# Fitting a nanobody to an MmcQ/YjbR family protein

The surface this nanobody covers is mostly helical, with exposed phenylalanines and smaller nonpolar residues lying among glutamates, aspartates and a lysine. It belongs to the target, an MmcQ/YjbR family DNA-binding protein from Alphaproteobacteria. All structures and binding effects described here are predicted rather than measured.

Target sequence: MTRDEFRTLALSFAGTTQAPHFDRTAFKAKRIFATLAADGRSANLLLTPEEQEFFSAVNPAGFRRLANKWGDQGWTCATLADVDAGLMRDVLAKAWHLASPSKPVRPRRK

Starting nanobody: QVQLVESGGGLVQAGGSLRLSCAASGSLSDSDIAGWYRQAPGKQRELVAAILSKGRIFYADSVKGRFTLSRDNAKNTVYLQMNSLKPEDTAVYYCNVHGSRPYWGQGTQVTVSS

Structure prediction before any mutation:
């Protein structure tokens, strides 16, 4: 997928905003769950270690762990050209969920 | 809290078939990723097959065309149909669900004799 497709998809999750973050663009709910590289070729994603293992197995060309303590905790790099929009939606949904507050769900009024 | 119970493992000759079941004690969300891993002695576990959101299914290259993953939402159960089994399919098979946290079954042994 392209950088513009990634940006649009990340911002589609409820309560998500974007802002500069060092040399990257950050996408934030309660906390940052994704960052987009300046060259628009890769994104870093907040996943659990088990989610990182899972998506790296599903698409080893598209995903790799970061080679640092953030990667040990689940932060994962995606090469945008090697990940389709459907798979990226699944990954971003997990990342967004980790970055969202846990609150009781109230029934909606009619 | 979700508890997962695997069943259907056993001993089978090469070329045979087995059907694994993974029954969940609680409701699974449509957004939950469910699937099967396997681990042979002395090897790292590997993802075999998974159902992603919106019913997308992943298969490892080593099992494509031989294994079929399905889900019965009414029974909260995930099935792995394993056909044309090979000795290299011998492993403990683990059911896994990625909800708000990971849930694992205790595993079921599959042994394929030559």
């Amino acid at each position: 997928m392209t950088r513009d497709e990634f940006r649009t998809l990340a911002l589609s999750f409820a309560g998500t905003t974007q802002a500069p973050h060092f040399d990257r663009t950050a996408f934030k709910a309660k906390r940052i769950f994704a960052t987009l590289a300046a060259d628009g070729r890769s994104a870093n994603l907040l996943l659990t270690p088990e989610e990182q293992e899972f998506f790296s197995a599903v698409n080893p060309a598209g995903f790799r762990r970061l080679a640092n303590k953030w990667g040990d905790q689940g932060w994962t790099c995606a090469t945008l050209a090697d990940v389709d929009a459907g798979l990226m939606r699944d990954v971003l949904a997990k990342a967004w969920h980790l970055a969202s507050p846990s609150k009781p769900v109230r029934p909606r009024r009619k | 809290q979700v508890q997962l119970v695997e069943s259907g493992g056993g001993l089978v000759q090469a070329g045979g078939s087995l059907r694994l079941s993974c029954a969940a004690s609680g409701s699974l969300s449509d957004s939950d990723i469910a699937g099967w891993y396997r681990q042979a002695p002395g090897k790292q576990r590997e993802l075999v097959a998974a159902i992603l959101s919106k019913g997308r299914i992943f298969y490892a290259d080593s099992v494509k065309g031989r294994f079929t993953l399905s889900r019965d939402n009414a029974k909260n159960t995930v099935y792995l149909q394993m056909n044309s089994l090979k000795p290299e399919d011998t492993a403990v098979y683990y059911c896994n669900v990625h909800g708000s946290r990971p849930y694992w079954g205790q595993g079921t042994q599959v042994t394929v004799s030559s």

Numbering runs sequentially along each chain, without an antibody scheme. Every mutation is in the binder, whose variable loops are CDR1, CDR2 and CDR3. Each trial starts from the best design so far and is compared with it.

## Trial 1

Q: What happens with Ile33→Leu and Ala34→Ile in CDR1, Leu52→Phe in CDR2 and His98→Phe in CDR3?

A: The variant ranks worse and is set aside. Leu33 adds target Asp90, while Phe52 leaves it for target Phe55, Val58 and Leu87. Ile34 makes no lasting contact. Phe98 packs more widely but loses a backbone hydrogen bond to target Lys94, so broader packing alone does not ensure improvement.

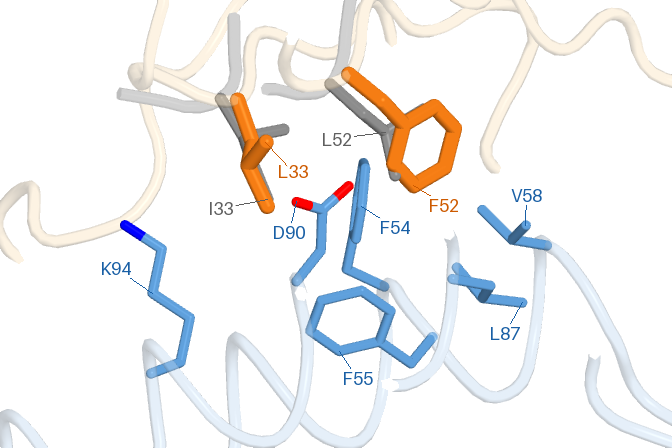
Leu52→Phe and Ile33→Leu near target Phe54, Phe55 and Asp90, with old side chains gray, new ones orange and target residues blue. Only one of the repeated predictions is pictured each time, with dashes for its possible hydrogen bonds; the text goes by what most predictions agree on, which may be fewer bonds.

## Trial 2

Q: How do Phe58→Tyr in CDR2 and Gly99→Ser in CDR3 fare?

A: They come out behind in the prediction. Ser99 gains a backbone hydrogen bond to target Lys94, but Tyr58 covers only target Val58, where phenylalanine also covers Ala57. The added hydroxyl may sit poorly on this nonpolar patch.

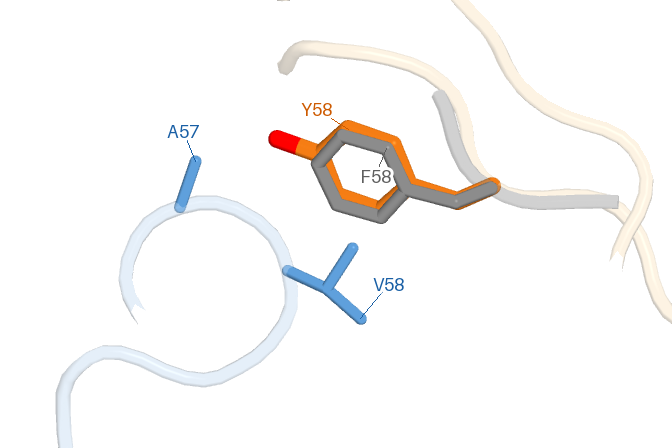
Phe58→Tyr beside target Ala57 and Val58.

## Trial 3

Q: What if Ile33→Leu is paired with Ser53→Asp in CDR2?

A: The pair is predicted to be harmful. Position 33 keeps its partners, but position 53 exchanges a hydrogen bond to target Asp90 for a negative charge close to that acid. Repulsion is the likely cost.

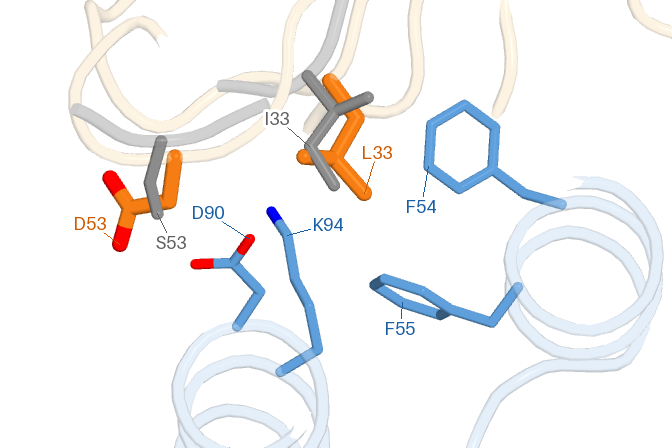
Ile33→Leu and Ser53→Asp with target Phe54, Asp90 and Lys94.

## Trial 4

Q: How does CDR2 respond to Ala50→Phe and Leu52→His?

A: The design ranks far worse. Both original residues lie against target Phe54, and the variant has no reliably modelled position on the target. A large ring replacing a methyl group could crowd the site, and histidine is more polar than leucine.

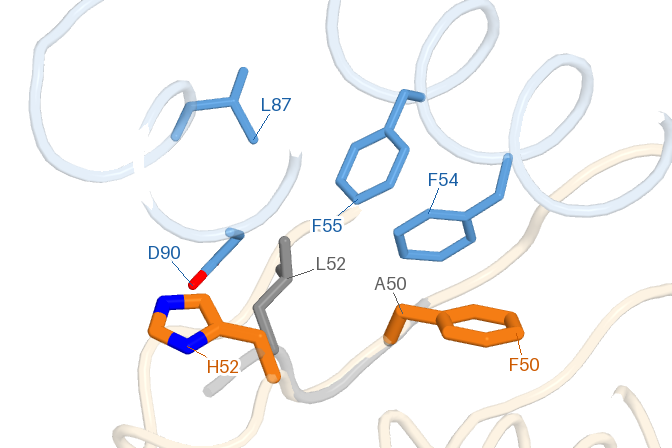
Leu52→His and Ala50→Phe, overlaid on the earlier design's pose, near target Phe54 and Asp90.

## Trial 5

Q: And Leu52→Thr with Ser53→Lys, in the same loop?

A: These come out far behind, and the prediction cannot place the binder with confidence. Lysine might seem a natural partner for target Asp90, but it removes the serine that hydrogen-bonds there. Threonine also offers target Phe54 less nonpolar surface. Either loss could matter.

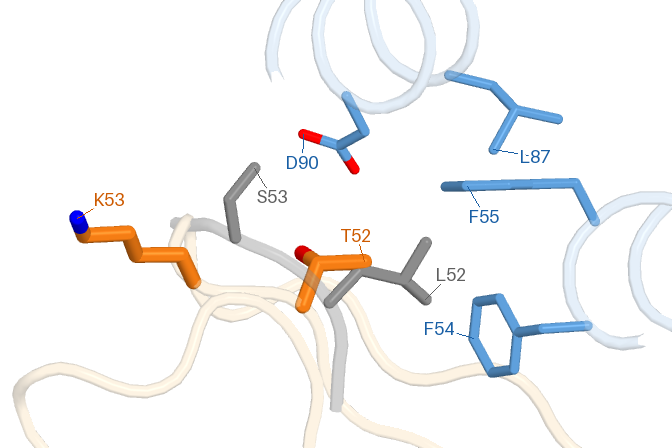
Leu52→Thr and Ser53→Lys, superimposed on the earlier design's pose, by target Phe54 and Asp90.

## Trial 6

Q: What comes of Ser31→Thr and Ile33→Leu, both in CDR1?

A: This pair ranks better and becomes the best design so far. Position 31 gives up a glancing contact with target Lys94, while Leu33 still meets target Phe54, Phe55 and Lys94. Elsewhere, binder Leu52 reaches target Val58 and binder His98 reaches target Phe54, suggesting a snugger overall fit.

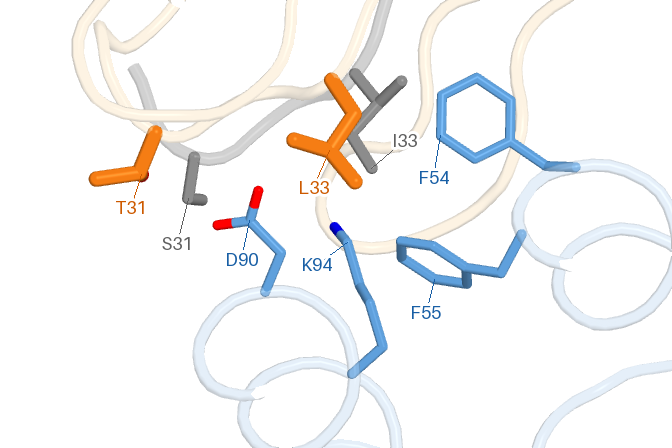
Ile33→Leu and Ser31→Thr near target Phe54, Phe55 and Lys94.

## Trial 7

Q: What is the effect of Phe58→Trp in CDR2 with Gly99→Ala in CDR3?

A: The combination is predicted to be helpful, and both mutations are carried forward. Trp58 still covers target Ala57 and Val58 and adds a hydrogen bond to the Val58 backbone. Position 99 bonds through its backbone to target Lys94 before and after, so tryptophan, with its ring NH donor, is the likelier contributor.

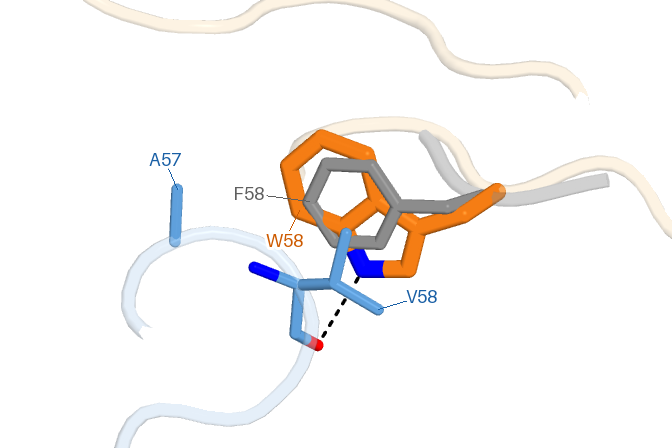
Phe58→Trp beside target Ala57 and Val58.

## Trial 8

Q: Suppose Leu33→Ile is combined with Ser53→Phe?

A: The result ranks far worse. Phe53 rests against target Asp90 without the backbone and side-chain hydrogen bonds that serine makes there. Position 33 also loses touch with Asp90, and binder His98 with target Phe54. Covering an acid while removing its polar partner is probably costly.

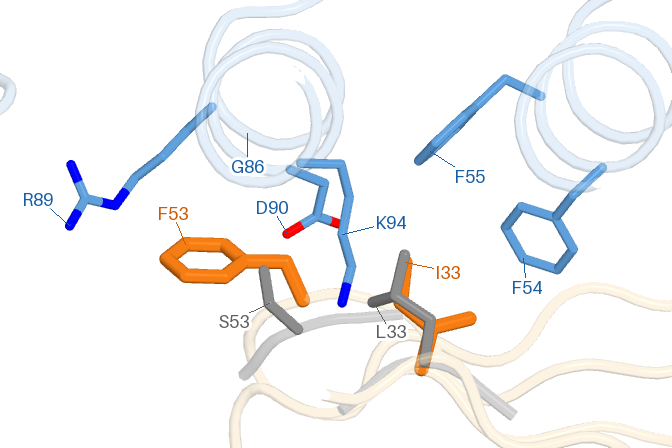
Leu33→Ile and Ser53→Phe with target Phe54, Asp90 and Lys94.

## Trial 9

Q: How about Leu33→Met and Ser53→Arg at those positions?

A: They too fall far behind in the prediction. Met33 keeps leucine's partners, and Arg53 forms a salt bridge with target Asp90 in place of serine's hydrogen bonds. A charge pair on a long, flexible side chain may be a poor substitute, though methionine could share the blame.

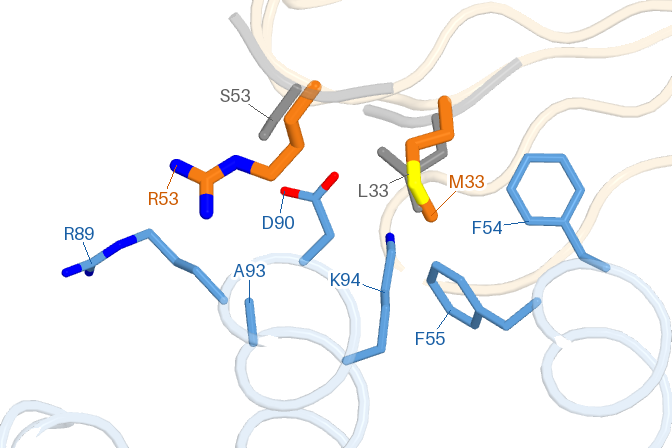
Leu33→Met and Ser53→Arg near target Phe54, Arg89 and Asp90.

## Trial 10

Q: What does Leu33→Met do alongside Trp58→Ile?

A: Together they are predicted to be very harmful. Met33 again preserves its contacts, but Ile58 loses target Ala57 and the hydrogen bond to the target's Val58 backbone. Binder Leu47 now reaches Val58, apparently too little to replace the ring.

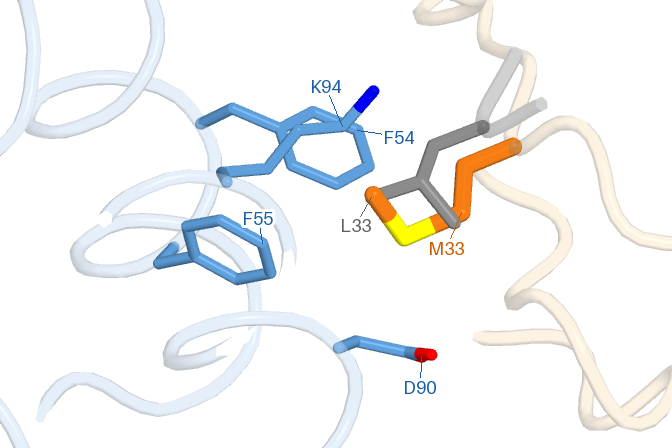
Leu33→Met among target Phe54, Phe55, Asp90 and Lys94.

## Trial 11

Q: Where do Ile51→Leu and Leu52→Gly in CDR2, plus Ser100→Asn and Pro102→Leu in CDR3, leave the design?

A: It ranks far worse, with no dependable model of the complex. Positions 51 and 100 originally only graze the target, whereas Leu52 covers target Phe54 and Val58 and Pro102 meets target Glu50. Glycine removes the side chain at 52 and may loosen the loop, making it a plausible cause.

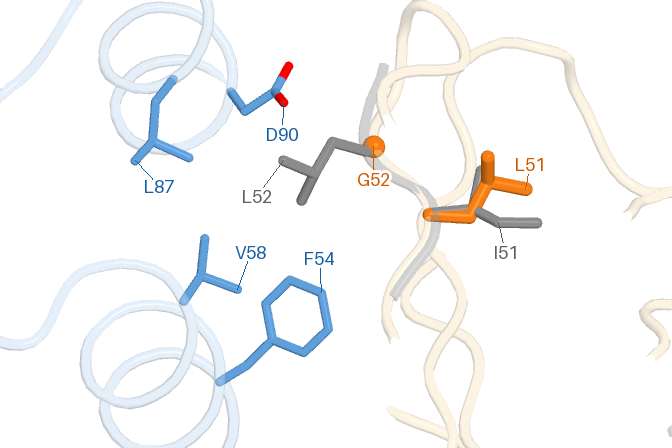
Leu52→Gly and Ile51→Leu, overlaid on the earlier design's pose, near target Phe54 and Val58.

## Trial 12

Q: What follows from Ala34→Ile in CDR1, Ile57→Leu in CDR2, and His98→Phe and Pro102→Ala in CDR3?

A: The set comes out ahead in the prediction, and all four are kept. Like histidine, Phe98 lies against target Glu50, Glu51 and Phe54, with a backbone hydrogen bond to target Lys94. Ala102 eases away from Glu50, and positions 34 and 57 still make little or no contact. A less polar ring may suit Phe54, but the contacts do not clearly explain the gain.

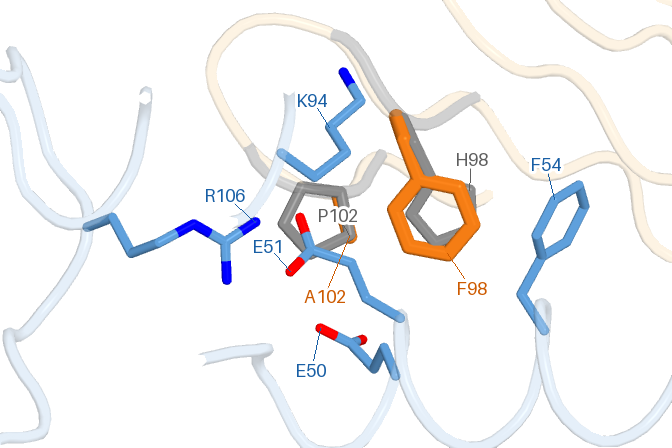
His98→Phe and Pro102→Ala with target Glu50, Glu51, Phe54 and Lys94.

## Trial 13

Q: How do Leu33→Gln in CDR1 and Ala50→Met in CDR2 compare?

A: They rank far worse, leaving the binder's placement uncertain. Both original side chains touch target Phe54. Glutamine brings a polar amide to this aromatic patch, and methionine may need more room than position 50 has.

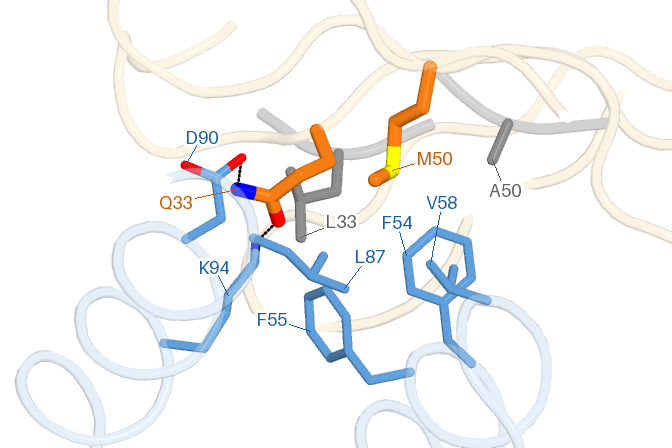
Leu33→Gln and Ala50→Met near target Phe54, Phe55 and Val58.

## Trial 14

Q: What about Leu52→Gly, Ser53→Lys and Arg56→Asn in CDR2, with Arg101→Gly in CDR3?

A: This set is predicted to be very harmful, and no trustworthy binding arrangement emerges. Arg101 has no stable contact to lose, but the other original residues meet target Phe54, Asp90 and Gly86, respectively. Replacing them together probably undoes much of CDR2's fit.

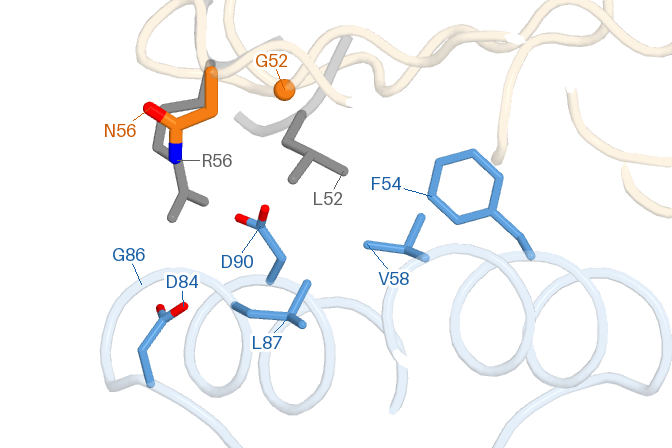
Arg56→Asn and Leu52→Gly, superimposed on the earlier design's pose, by target Phe54, Gly86 and Asp90.

## Trial 15

Q: What results from Ile34→Leu, Ser53→Met, Arg56→Lys and Ser100→Gly, spread across all three loops?

A: They are predicted to be harmless, ranking about the same, and are not kept. Met53 lacks serine's hydroxyl but retains the backbone hydrogen bond to target Asp90 and lies along target Ala93 and Lys94. Lys56 leaves target Gly86 for a salt bridge with Asp90, and a backbone bond to Lys94 passes from binder Ala99 to Thr31. Positions 34 and 100 remain peripheral. Gains and losses may simply cancel.

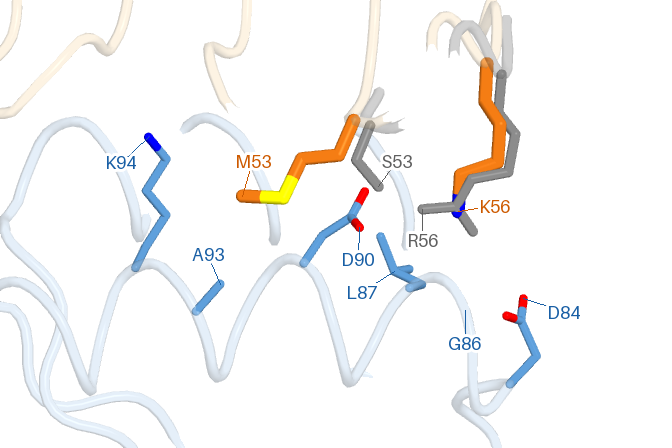
Ser53→Met and Arg56→Lys with target Gly86, Asp90, Ala93 and Lys94.

## Trial 16

Q: How does CDR3 respond to Ser100→Leu and Arg101→Gly?

A: The variant ranks about level, so the best design so far stands. Leu100 turns a faint contact with target His97 into packing and a backbone hydrogen bond, while position 101 stays unengaged. Added flexibility from glycine might offset this, or this edge of the site may matter little.

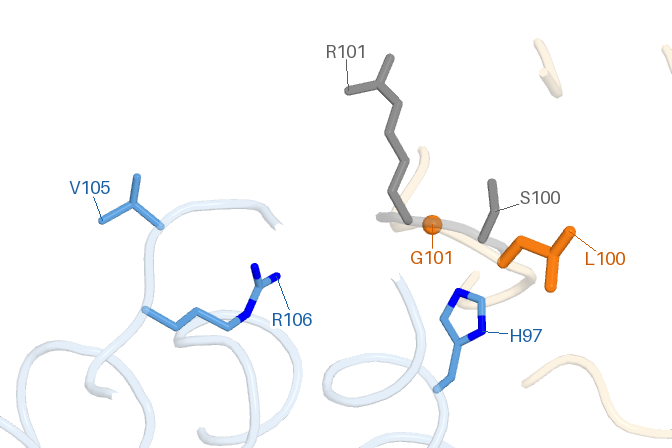
Ser100→Leu and Arg101→Gly near target His97, Val105 and Arg106.

## Trial 17

Q: What happens when Ser53→Asn accompanies Ala102→Lys?

A: The pair comes out far behind in the prediction. Asn53 preserves the hydrogen bonds to target Asp90, but Lys102 loses alanine's light contact with target Glu50. In the binder's framework, Tyr37 and Arg45 part from target Glu53, and Trp104 loses its hydrogen bond to Glu50. Either mutation might shift the binder enough to open this flank.

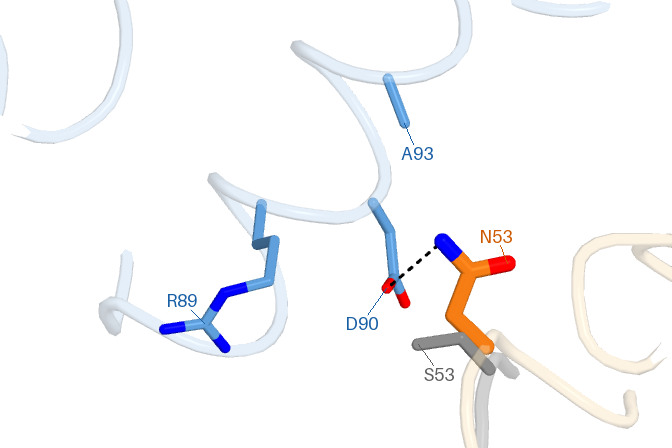
Ser53→Asn beside target Arg89, Asp90 and Ala93.

## Trial 18

Q: What if Leu33→Ile, Ile34→Ala, Trp58→Phe and Ala102→Pro restore four starting residues?

A: The design ranks worse. Pro102 regains packing against target Glu50, but Ile33 loses target Lys94 and position 34 no longer brushes target Phe54. Phe58 gives up target Ala57 and the hydrogen bond to Val58, which supports a role for tryptophan without isolating it.

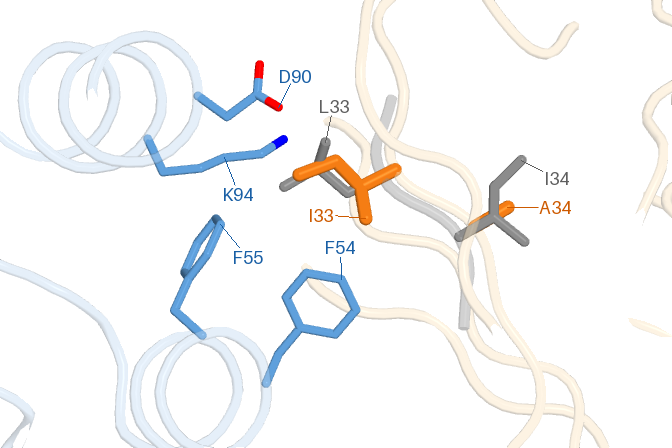
Leu33→Ile and Ile34→Ala near target Phe54, Phe55 and Lys94.

## Trial 19

Q: How do Leu33→Ile and Ser53→Phe fare now that the mutations of trial 12 are present?

A: Once again they rank far worse. Ile33 keeps leucine's partners, while Phe53 touches target Asp90 and Ala93 without serine's hydrogen bonds, and binder Tyr37 leaves target Glu53. Since Ile33 also appears in the milder setback of trial 18, phenylalanine is the likelier problem.

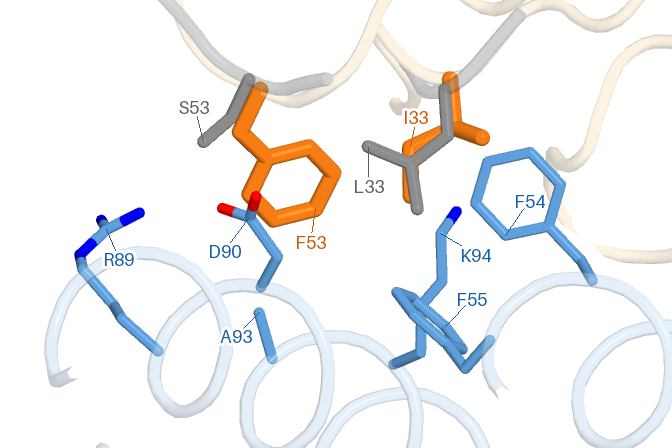
Leu33→Ile and Ser53→Phe with target Phe54, Asp90, Ala93 and Lys94.

## What this target wants from a binder

The best design overall comes from trial 12. It ranks far better than the start, with a confidently predicted interface, and carries Ser31→Thr, Ile33→Leu, Ala34→Ile, Ile57→Leu, Phe58→Trp, His98→Phe, Gly99→Ala and Pro102→Ala.

Final nanobody: QVQLVESGGGLVQAGGSLRLSCAASGSLSDTDLIGWYRQAPGKQRELVAAILSKGRLWYADSVKGRFTLSRDNAKNTVYLQMNSLKPEDTAVYYCNVFASRAYWGQGTQVTVSS

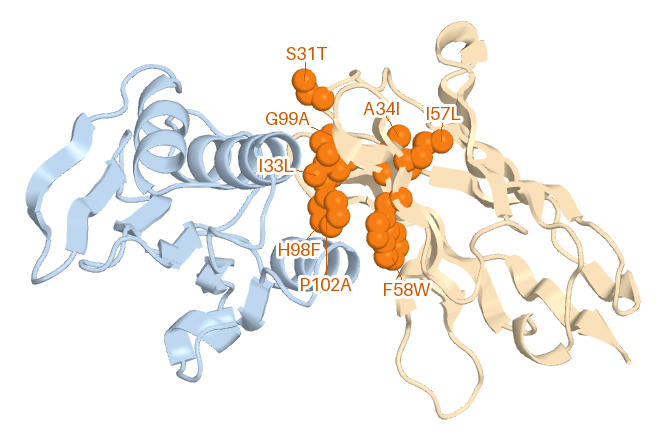
The whole final complex, with the target pale blue, the binder pale orange and side chains that differ from the start as orange spheres.

The predictions favor a nonpolar enclosure for target Phe54, built from binder Leu33, Leu47, a small Ala50, Leu52 and Phe98. Beside it they favor tryptophan at binder position 58, covering target Ala57 and Val58 while hydrogen-bonding to the backbone.

Polar contacts surround this core. Binder Ser53 bonds to target Asp90, and binder residues 98 and 99 make backbone hydrogen bonds to target Lys94. From the framework, Tyr37 and Arg45 engage target Glu53, and Trp104 engages target Glu50.

Because mutations come in groups, each preference is an inference. The predictions disfavor bulk at binder position 50, glutamine at 33, glycine or polar residues at 52, and lysine at 102. They also favor leaving Ser53 alone: variants with a charged residue, phenylalanine or asparagine there all fall behind, and only the one with methionine draws level.